# Side-chain swaps in a minibinder against D-Tyr-tRNAtyr deacylase

The target was a Paenibacillus protein annotated as D-Tyr-tRNAtyr deacylase. Its binding site combined an exposed strand and adjoining loop with a hydrophobic helical face and a neighboring aromatic patch.

Target sequence: MTMNHSPSSVSVECVLQSAADIDVTMRHVTLFVNVLFRNTGHQAIEHPRIVIAVSPERACEISGKILSPQLIHTLAVYVKGGRQSGWKFTDDNWFRSGKASGEYNIESIEPLTLSPGGGWTEMKDLQIVCDMDKLTKPLTVNAFILAQEISFTALNSICISMSI

The starting binder, 80 residues long: SIWLKTFEIDDQYVEIYIDDDDDIYIAFILLESGKIYRMDVTDLAKKAKNLDDLFDKAADKIEELLDNGEIDSDTLQLIN

Co-folded model of the target and the binder:
């Protein structure tokens, strides 16, 4: 039996849930973001990757329930019997590359498979803190799910325009 | 759950990681050197009002240790 290669066999739906806190005194915007996605195709998806793209790239810092790969290896010896769950950046250089490009690549710490017709998978409690004084253009956040090298754009995005 | 917050301390960025279910130890990464430390925050956690406050207190303590050159103190353990 050959693997299914039809275009309809791989499909992902992705949605962002967000709230914004704008502190005009401290001049920060804090975005609280959840990423929800599910397999809407006919083929199981192994090891999906979440890409978070922020603009302007140097105005923002990412935080929340996400770990560096270097820390996961180190902590596995000392925390919870050597097991970790949750989300991680895909590479050790995530901070410098993210500040340069505005793109942050994230994947599940534990192996993740999206079953066809399955429920929503959720990456919760991402935070993006942005310096209002560096918003030379609108603050935007886009998300993509990479499944088998195919990119699926989230149905919505975040856009905040700060004028005057 | 383990939370990340990045701070600029002196001339470098420091990634601080705190487990909100376990307030005895935290971990941090000095991005300039790539060194990872575990820090005993038992006393700081008792004084902290919430997780954000613990991050701030941890950042202040890390700044103090870096300024004083106390990288080998009993409260720090290099783990890489």
């Amino acid at each position: 039996m050959t693997m299914n290669h039809s275009p309809s066999s791989v499909s992902v739906e992705c949605v962002l849930q967000s709230a914004a806190d704008i502190d005009v005194t401290m001049r920060h915007v804090t975005l609280f973001v959840n990423v929800l996605f599910r397999n809407t195709g006919h083929q199981a998806i192994e090891h999906p990757r979440i890409v978070i793209a922020v603009s302007p790239e140097r105005a923002c810092e990412i935080s929340g329930k996400i770990l560096s790969p270097q820390l996961i290896h180190t902590l596995a010896v000392y925390v919870k019997g050597g097991r970790q769950s949750g989300w991680k950046f895909t590479d050790d250089n995530w901070f410098r590359s993210g500040k340069a490009s505005g793109e942050y690549n994230i994947e599940s710490i534990e192996p993740l498979t999206l079953s066809p017709g399955g429920g929503w998978t959720e990456m919760k409690d991402l935070q993006i803190v942005c310096d209002m004084d560096k918003l030379t253009k609108p603050l935007t956040v886009n998300a993509f799910i990479l499944a088998q090298e195919i990119s699926f754009t989230a149905l919505n995005s975040i856009c905040i325009s700060m004028s005057i | 759950s383990i939370w990340l917050k990045t701070f600029e301390i002196d001339d470098q960025y420091v990634e601080i990681y705190i487990d909100d279910d376990d307030d005895i130890y935290i971990a941090f990464i000095l991005l300039e050197s790539g060194k990872i430390y575990r820090m005993d925050v038992t006393d700081l956690a008792k004084k902290a009002k919430n997780l954000d406050d613990l991050f701030d207190k941890a950042a202040d303590k890390i700044e103090e240790l870096l300024d004083n050159g106390e990288i080998d103190s009993d409260t720090l353990q290099l783990i890489n």

All structures and outcomes here came from computation, and none was tested experimentally.

At the start, the binder's first strand ran alongside target G64 and K65, with binder L4 hydrogen-bonded to G64, backbone to backbone. Binder L4, T6, Y13, E15 and L31 met the aromatic patch of target F89, W94 and F95. Binder I2, Y17, I36 and I79 covered the stretch from target L67 to Y78. Each mutant was made from, and compared with, the best design up to that point, called the working design.

## Y17L

For this binder, Y17L was predicted to hinder binding severely. On the binder's second strand, tyrosine had rested against target L67 and L71 and hydrogen-bonded to the S68 backbone. Leucine kept the hydrophobic contacts and reached target L75, but could not make that bond. Other contacts formed elsewhere, while binder L4 came away from target F89 and W94. The tyrosine's ring and hydroxyl may have helped seat the whole sheet.

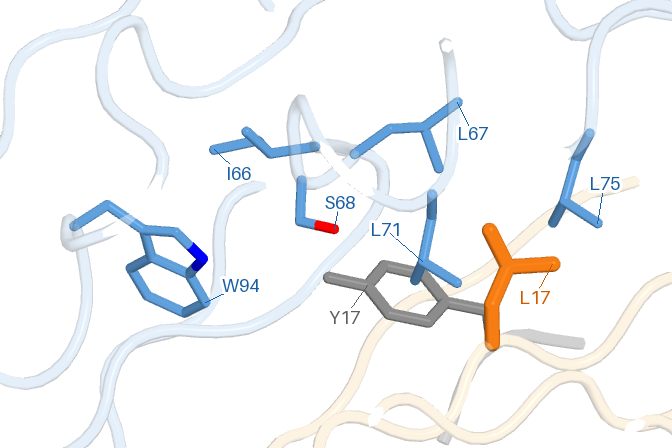
Y17L near target L67, S68 and L71, with the old side chain in gray, the new one in orange and target residues in blue. Each close-up shows one of several predicted models, with close polar atoms joined by dashes; some don't hold up in repeat predictions, and the text doesn't count them.

## K5Q+Q77W

The predicted outcome of K5Q+Q77W was a large loss of target engagement. Binder K5, on the first strand, had only grazed target S63, and Q77, in a loop, had grazed Y78. In a shifted pose, Q5 hydrogen-bonded to the backbone of target I66 and S68 and touched L67 and L71, while W77 found no lasting partner. Binder W3 lost target G64, and L4 lost F89. The new bonds apparently did not repay that displacement, though neither swap could be blamed alone.

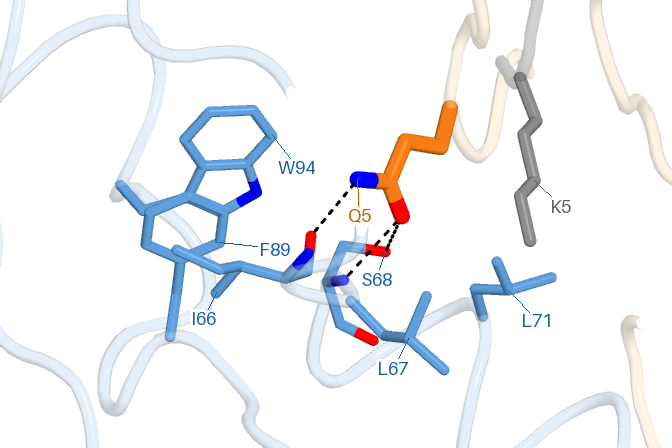
K5Q near target I66, L67, S68 and L71, with the old binder laid onto the new pose.

## Y17M

The Y17M mutant was expected to bind much more weakly than the working design. It could not be placed reliably on the target, so there were no new contacts to interpret. Like leucine, methionine is hydrophobic but has neither ring nor hydroxyl, which suggested that the spot beside target L67, S68 and L71 needed more than a greasy side chain.

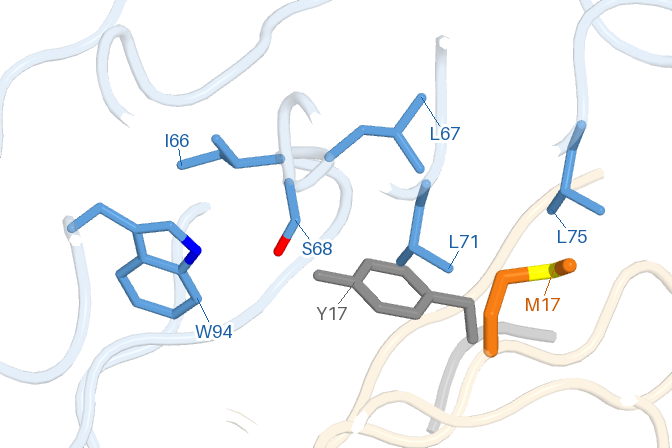
Y17M with target L67, S68, L71 and L75.

## L4I

Modelled binding strength for L4I was far lower than for the working design. Leucine had paired with the target G64 backbone while its side chain lay against F89 and W94. With isoleucine, no dependable pose emerged. The two are isomers, but isoleucine branches closer to the backbone, so this position probably read shape as well as hydrophobicity.

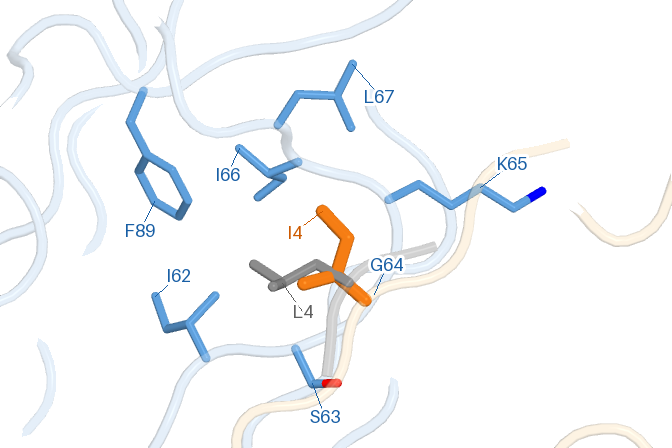
L4I beside target S63, G64, K65 and F89.

## I2R+Y13F

Built from the working design, I2R+Y13F was predicted to be by far the weaker binder. Binder I2 had touched target L67, and Y13 had touched F95, but the mutant's placement was uncertain. Arginine brought a charge to a hydrophobic contact, a plausible liability, while phenylalanine removed only a hydroxyl. Their effects could not be separated.

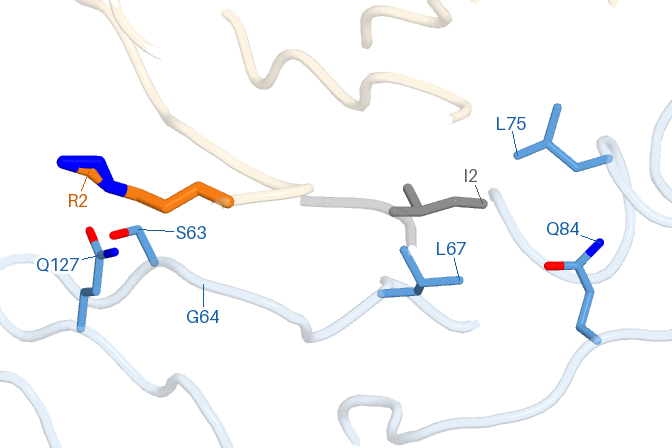
I2R near target G64, L67 and L75, with the mutant laid onto the earlier design's pose.

## I29T

By prediction, I29T left the binder holding the target much less tightly. On the third strand, isoleucine had just brushed target S68 and L71. Threonine made no persistent contact, and the salt bridge from binder D19 to target K80 disappeared. These changes hardly explained so large a drop. A smaller, polar residue may have loosened the binder's own packing.

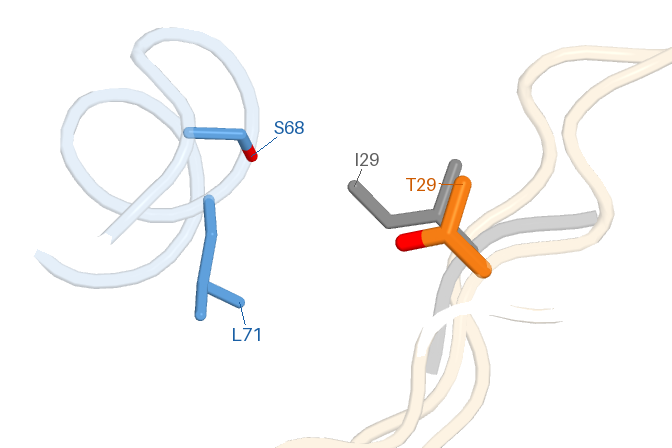
I29T with target S68 and L71.

## W3Y

W3Y was computed to hinder binding greatly. Tryptophan, on the first strand, had covered target G64, K65 and D125, and the tyrosine mutant had no well-defined pose. The broad indole probably made a better lid for the exposed glycine backbone and the lysine's aliphatic stem than a single ring could.

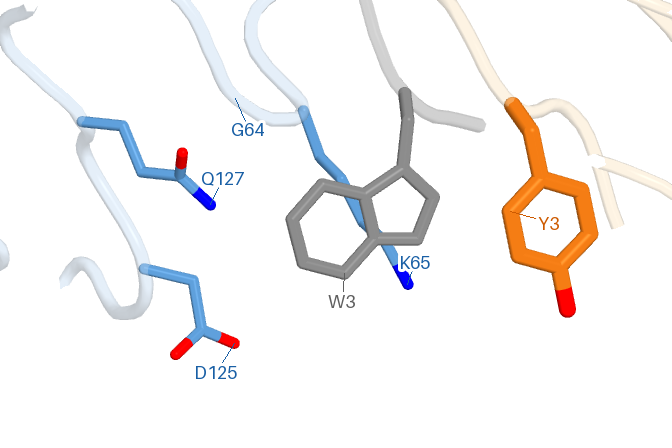
W3Y beside target G64, K65 and D125.

## S73D

For S73D, the modelled outcome was a loss of engagement. Neither serine nor aspartate at this binder loop position kept in touch with the target. The bridge from binder D19 to target K80 was again absent, but no local contact accounted for the result.

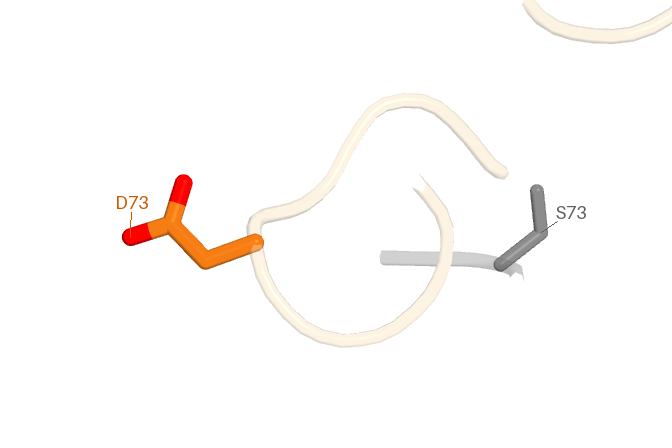
S73D, with the old binder laid onto the new pose and no target residue close enough to draw.

## K5S+I36R

Much weaker binding was predicted for K5S+I36R than for the working design. Binder K5 had been marginal at target S63, whereas I36, on the fourth strand, had sat against Q70, L71 and T74 of the target helix. The mutant gave no trustworthy complex. A long, charged side chain seemed a poor match for that helical face, but the swap at position 5 may also have contributed.

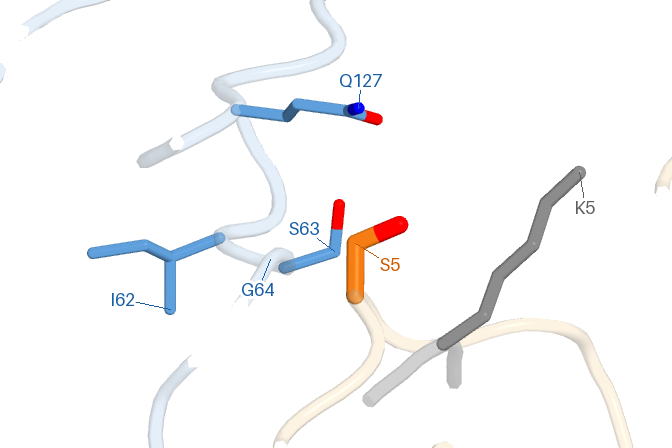
K5S near target I62, S63 and G64, with the mutant laid onto the earlier design's pose.

## L4N+L76F

Predicted binding strength for L4N+L76F fell far below that of the working design, and the binding mode was unresolved. Asparagine put a short, polar amide where leucine had met target F89 and W94. Binder L76 had made no regular target contact, so phenylalanine there might have acted through the fold. The result fitted a need for leucine at position 4 without isolating it.

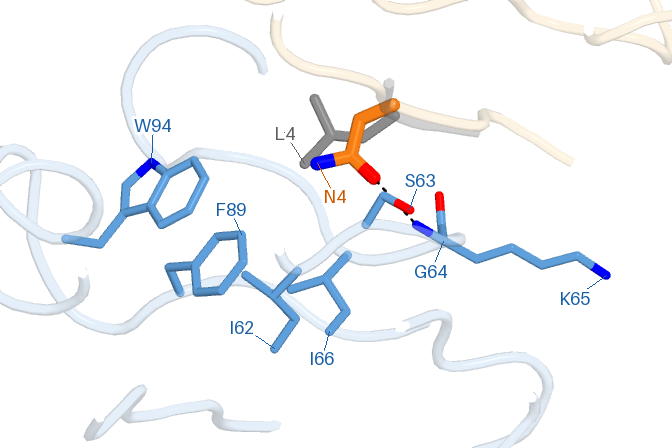
L4N with target G64, F89 and W94.

## D72G+I79L

Built from the working design, D72G+I79L was predicted to be the stronger binder. Both positions lay in binder loops. Position 72 stayed clear of the target, and L79 touched target T74 and Y78 as isoleucine had. Glycine may have eased the loop's geometry, or leucine may have fitted the helix better, but the contacts did not say which. The bridge from binder D19 to target K80 vanished here too, so it appeared dispensable. This mutant became the working design.

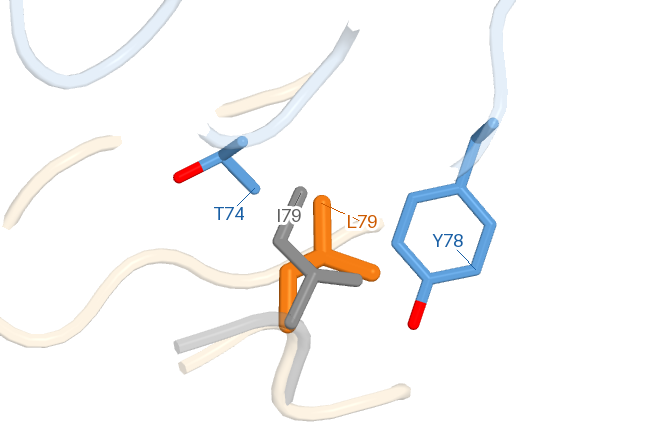
I79L against target T74 and Y78.

## L4Q+Y13L

In the model, L4Q+Y13L left the binder gripping the target far less tightly. Q4 kept the backbone bond to target G64 and the contact with W94, but lost F89. L13 still touched target F95, although binder L31 no longer did. With the backbone pairing intact, poorer coverage of the aromatic patch was a likely cause. The two swaps were not tested apart, but the result agreed with the other losses at position 4.

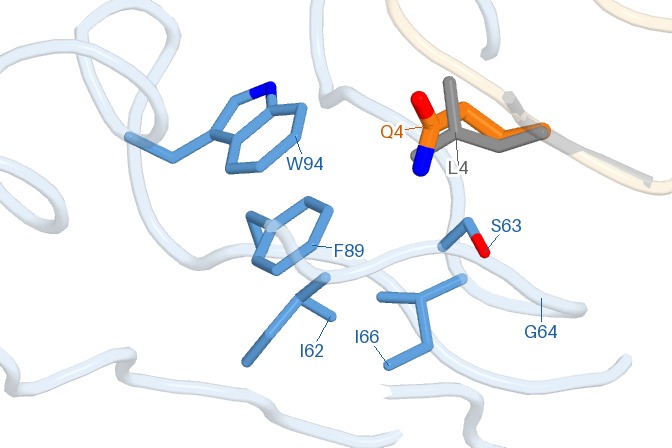
L4Q beside target G64, F89 and W94.

## Q77K

Q77K was predicted to be binding-neutral. Glutamine in this binder loop had made only glancing contact with target Y78, and lysine made none that lasted. One long, polar side chain apparently served as well as another at the rim, and the swap was not kept.

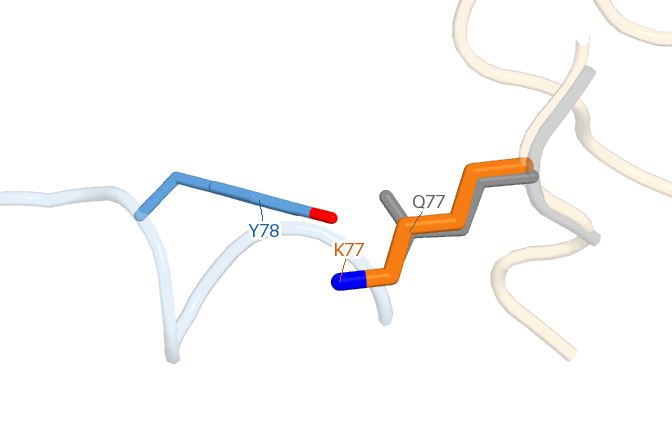
Q77K near target Y78.

## Y13D

The computed outcome of Y13D was an improvement in engagement. Tyrosine, on the second strand, had leaned on target F95. Aspartate kept that contact and added a salt bridge to target K99. Binder T6 also gained a hydrogen bond to target E61, and F28 reached L71 and L75, while binder L31 lost F95 and L79 lost Y78.

Position 13 thus did not seem to need a ring. Charge pairing with K99, which tyrosine, phenylalanine and leucine cannot offer, was the likeliest source of the gain, perhaps helped by the resettled sheet. Y13D was carried into the working design.

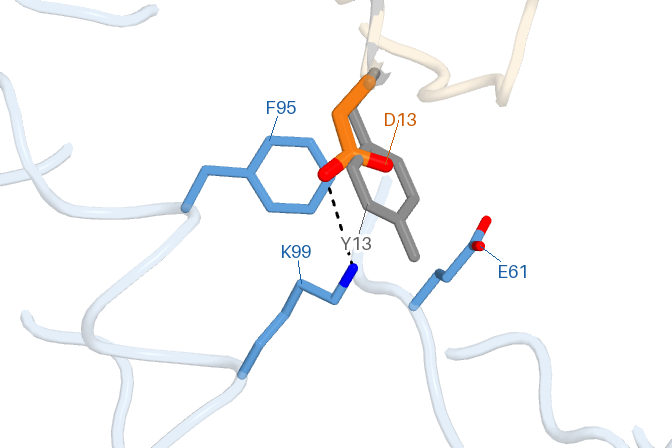
Y13D with target E61, F95 and K99.

## S1D+S33D

The S1D+S33D mutant was expected to bind on par with the working design. At the binder's N terminus, D1 retained serine's contact with target K65 and added a salt bridge to it. Loop position 33 stayed off the target. An ion pair on an exposed, mobile terminus may gain little over solvation by water, though D33 could have masked a benefit. Neither swap was kept.

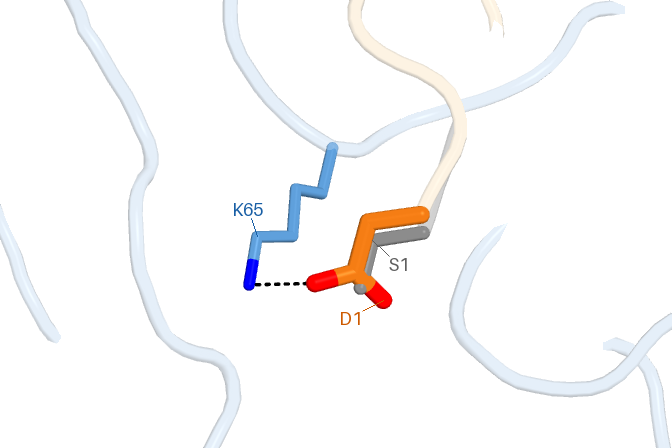
S1D beside target K65.

## L79W

Binding strength for L79W was predicted to be far lower than for the working design. Leucine had touched only target T74, whereas tryptophan spread over T74, L75 and Y78. Meanwhile binder F28 lost target L75, and L30 lost L71. The bulky indole probably won its own contacts by prying the third strand off the helix.

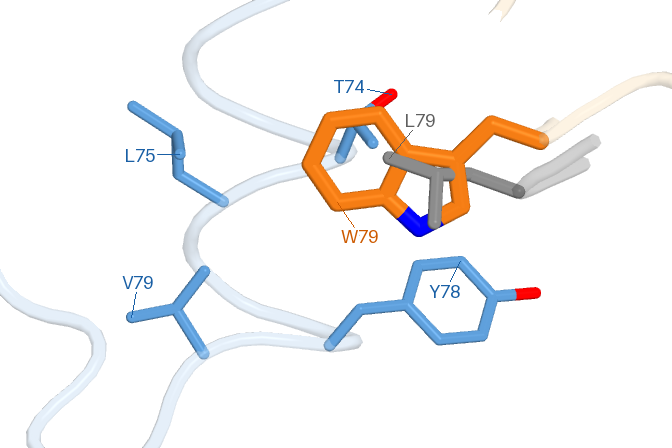
L79W against target T74, L75 and Y78.

## The final design

The best design overall carried Y13D+D72G+I79L and was predicted to bind far better than the starting binder, with a confidently modelled interface.

Final sequence: SIWLKTFEIDDQDVEIYIDDDDDIYIAFILLESGKIYRMDVTDLAKKAKNLDDLFDKAADKIEELLDNGEIGSDTLQLLN

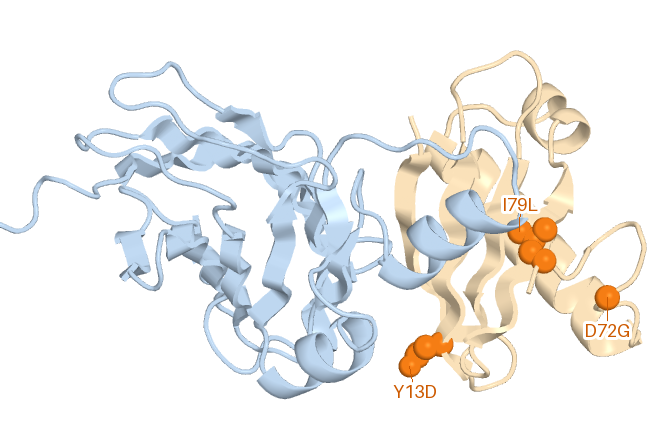
The final complex, with the target in pale blue, the binder in pale orange and side chains that differ from the start as orange spheres.

## What this target wants from a binder

The predictions favored a binder strand paired with target G64, with tryptophan at position 3 covering G64, K65 and D125, and leucine at position 4 against F89 and W94. Even conservative swaps at these positions fared badly. They also favored tyrosine at binder position 17, combining hydrophobic contact at target L67 and L71 with hydrogen bonding to S68, and aspartate at position 13, within reach of target K99.

Along target L67 and the adjoining helix, the preferred models used hydrophobic binder residues: I2, F28, L30, I36 and a medium-sized side chain at 79. They also retained binder I29, despite its slight contact. Glycine at 72 and leucine at 79 were favored only as a pair.

The predictions argued against tryptophan at 79, threonine at 29 and aspartate at 73, and, less certainly, against arginine at 2 or 36 and polar residues at 4. Extra contacts brought no predicted benefit when they came at the expense of the sheet's existing fit.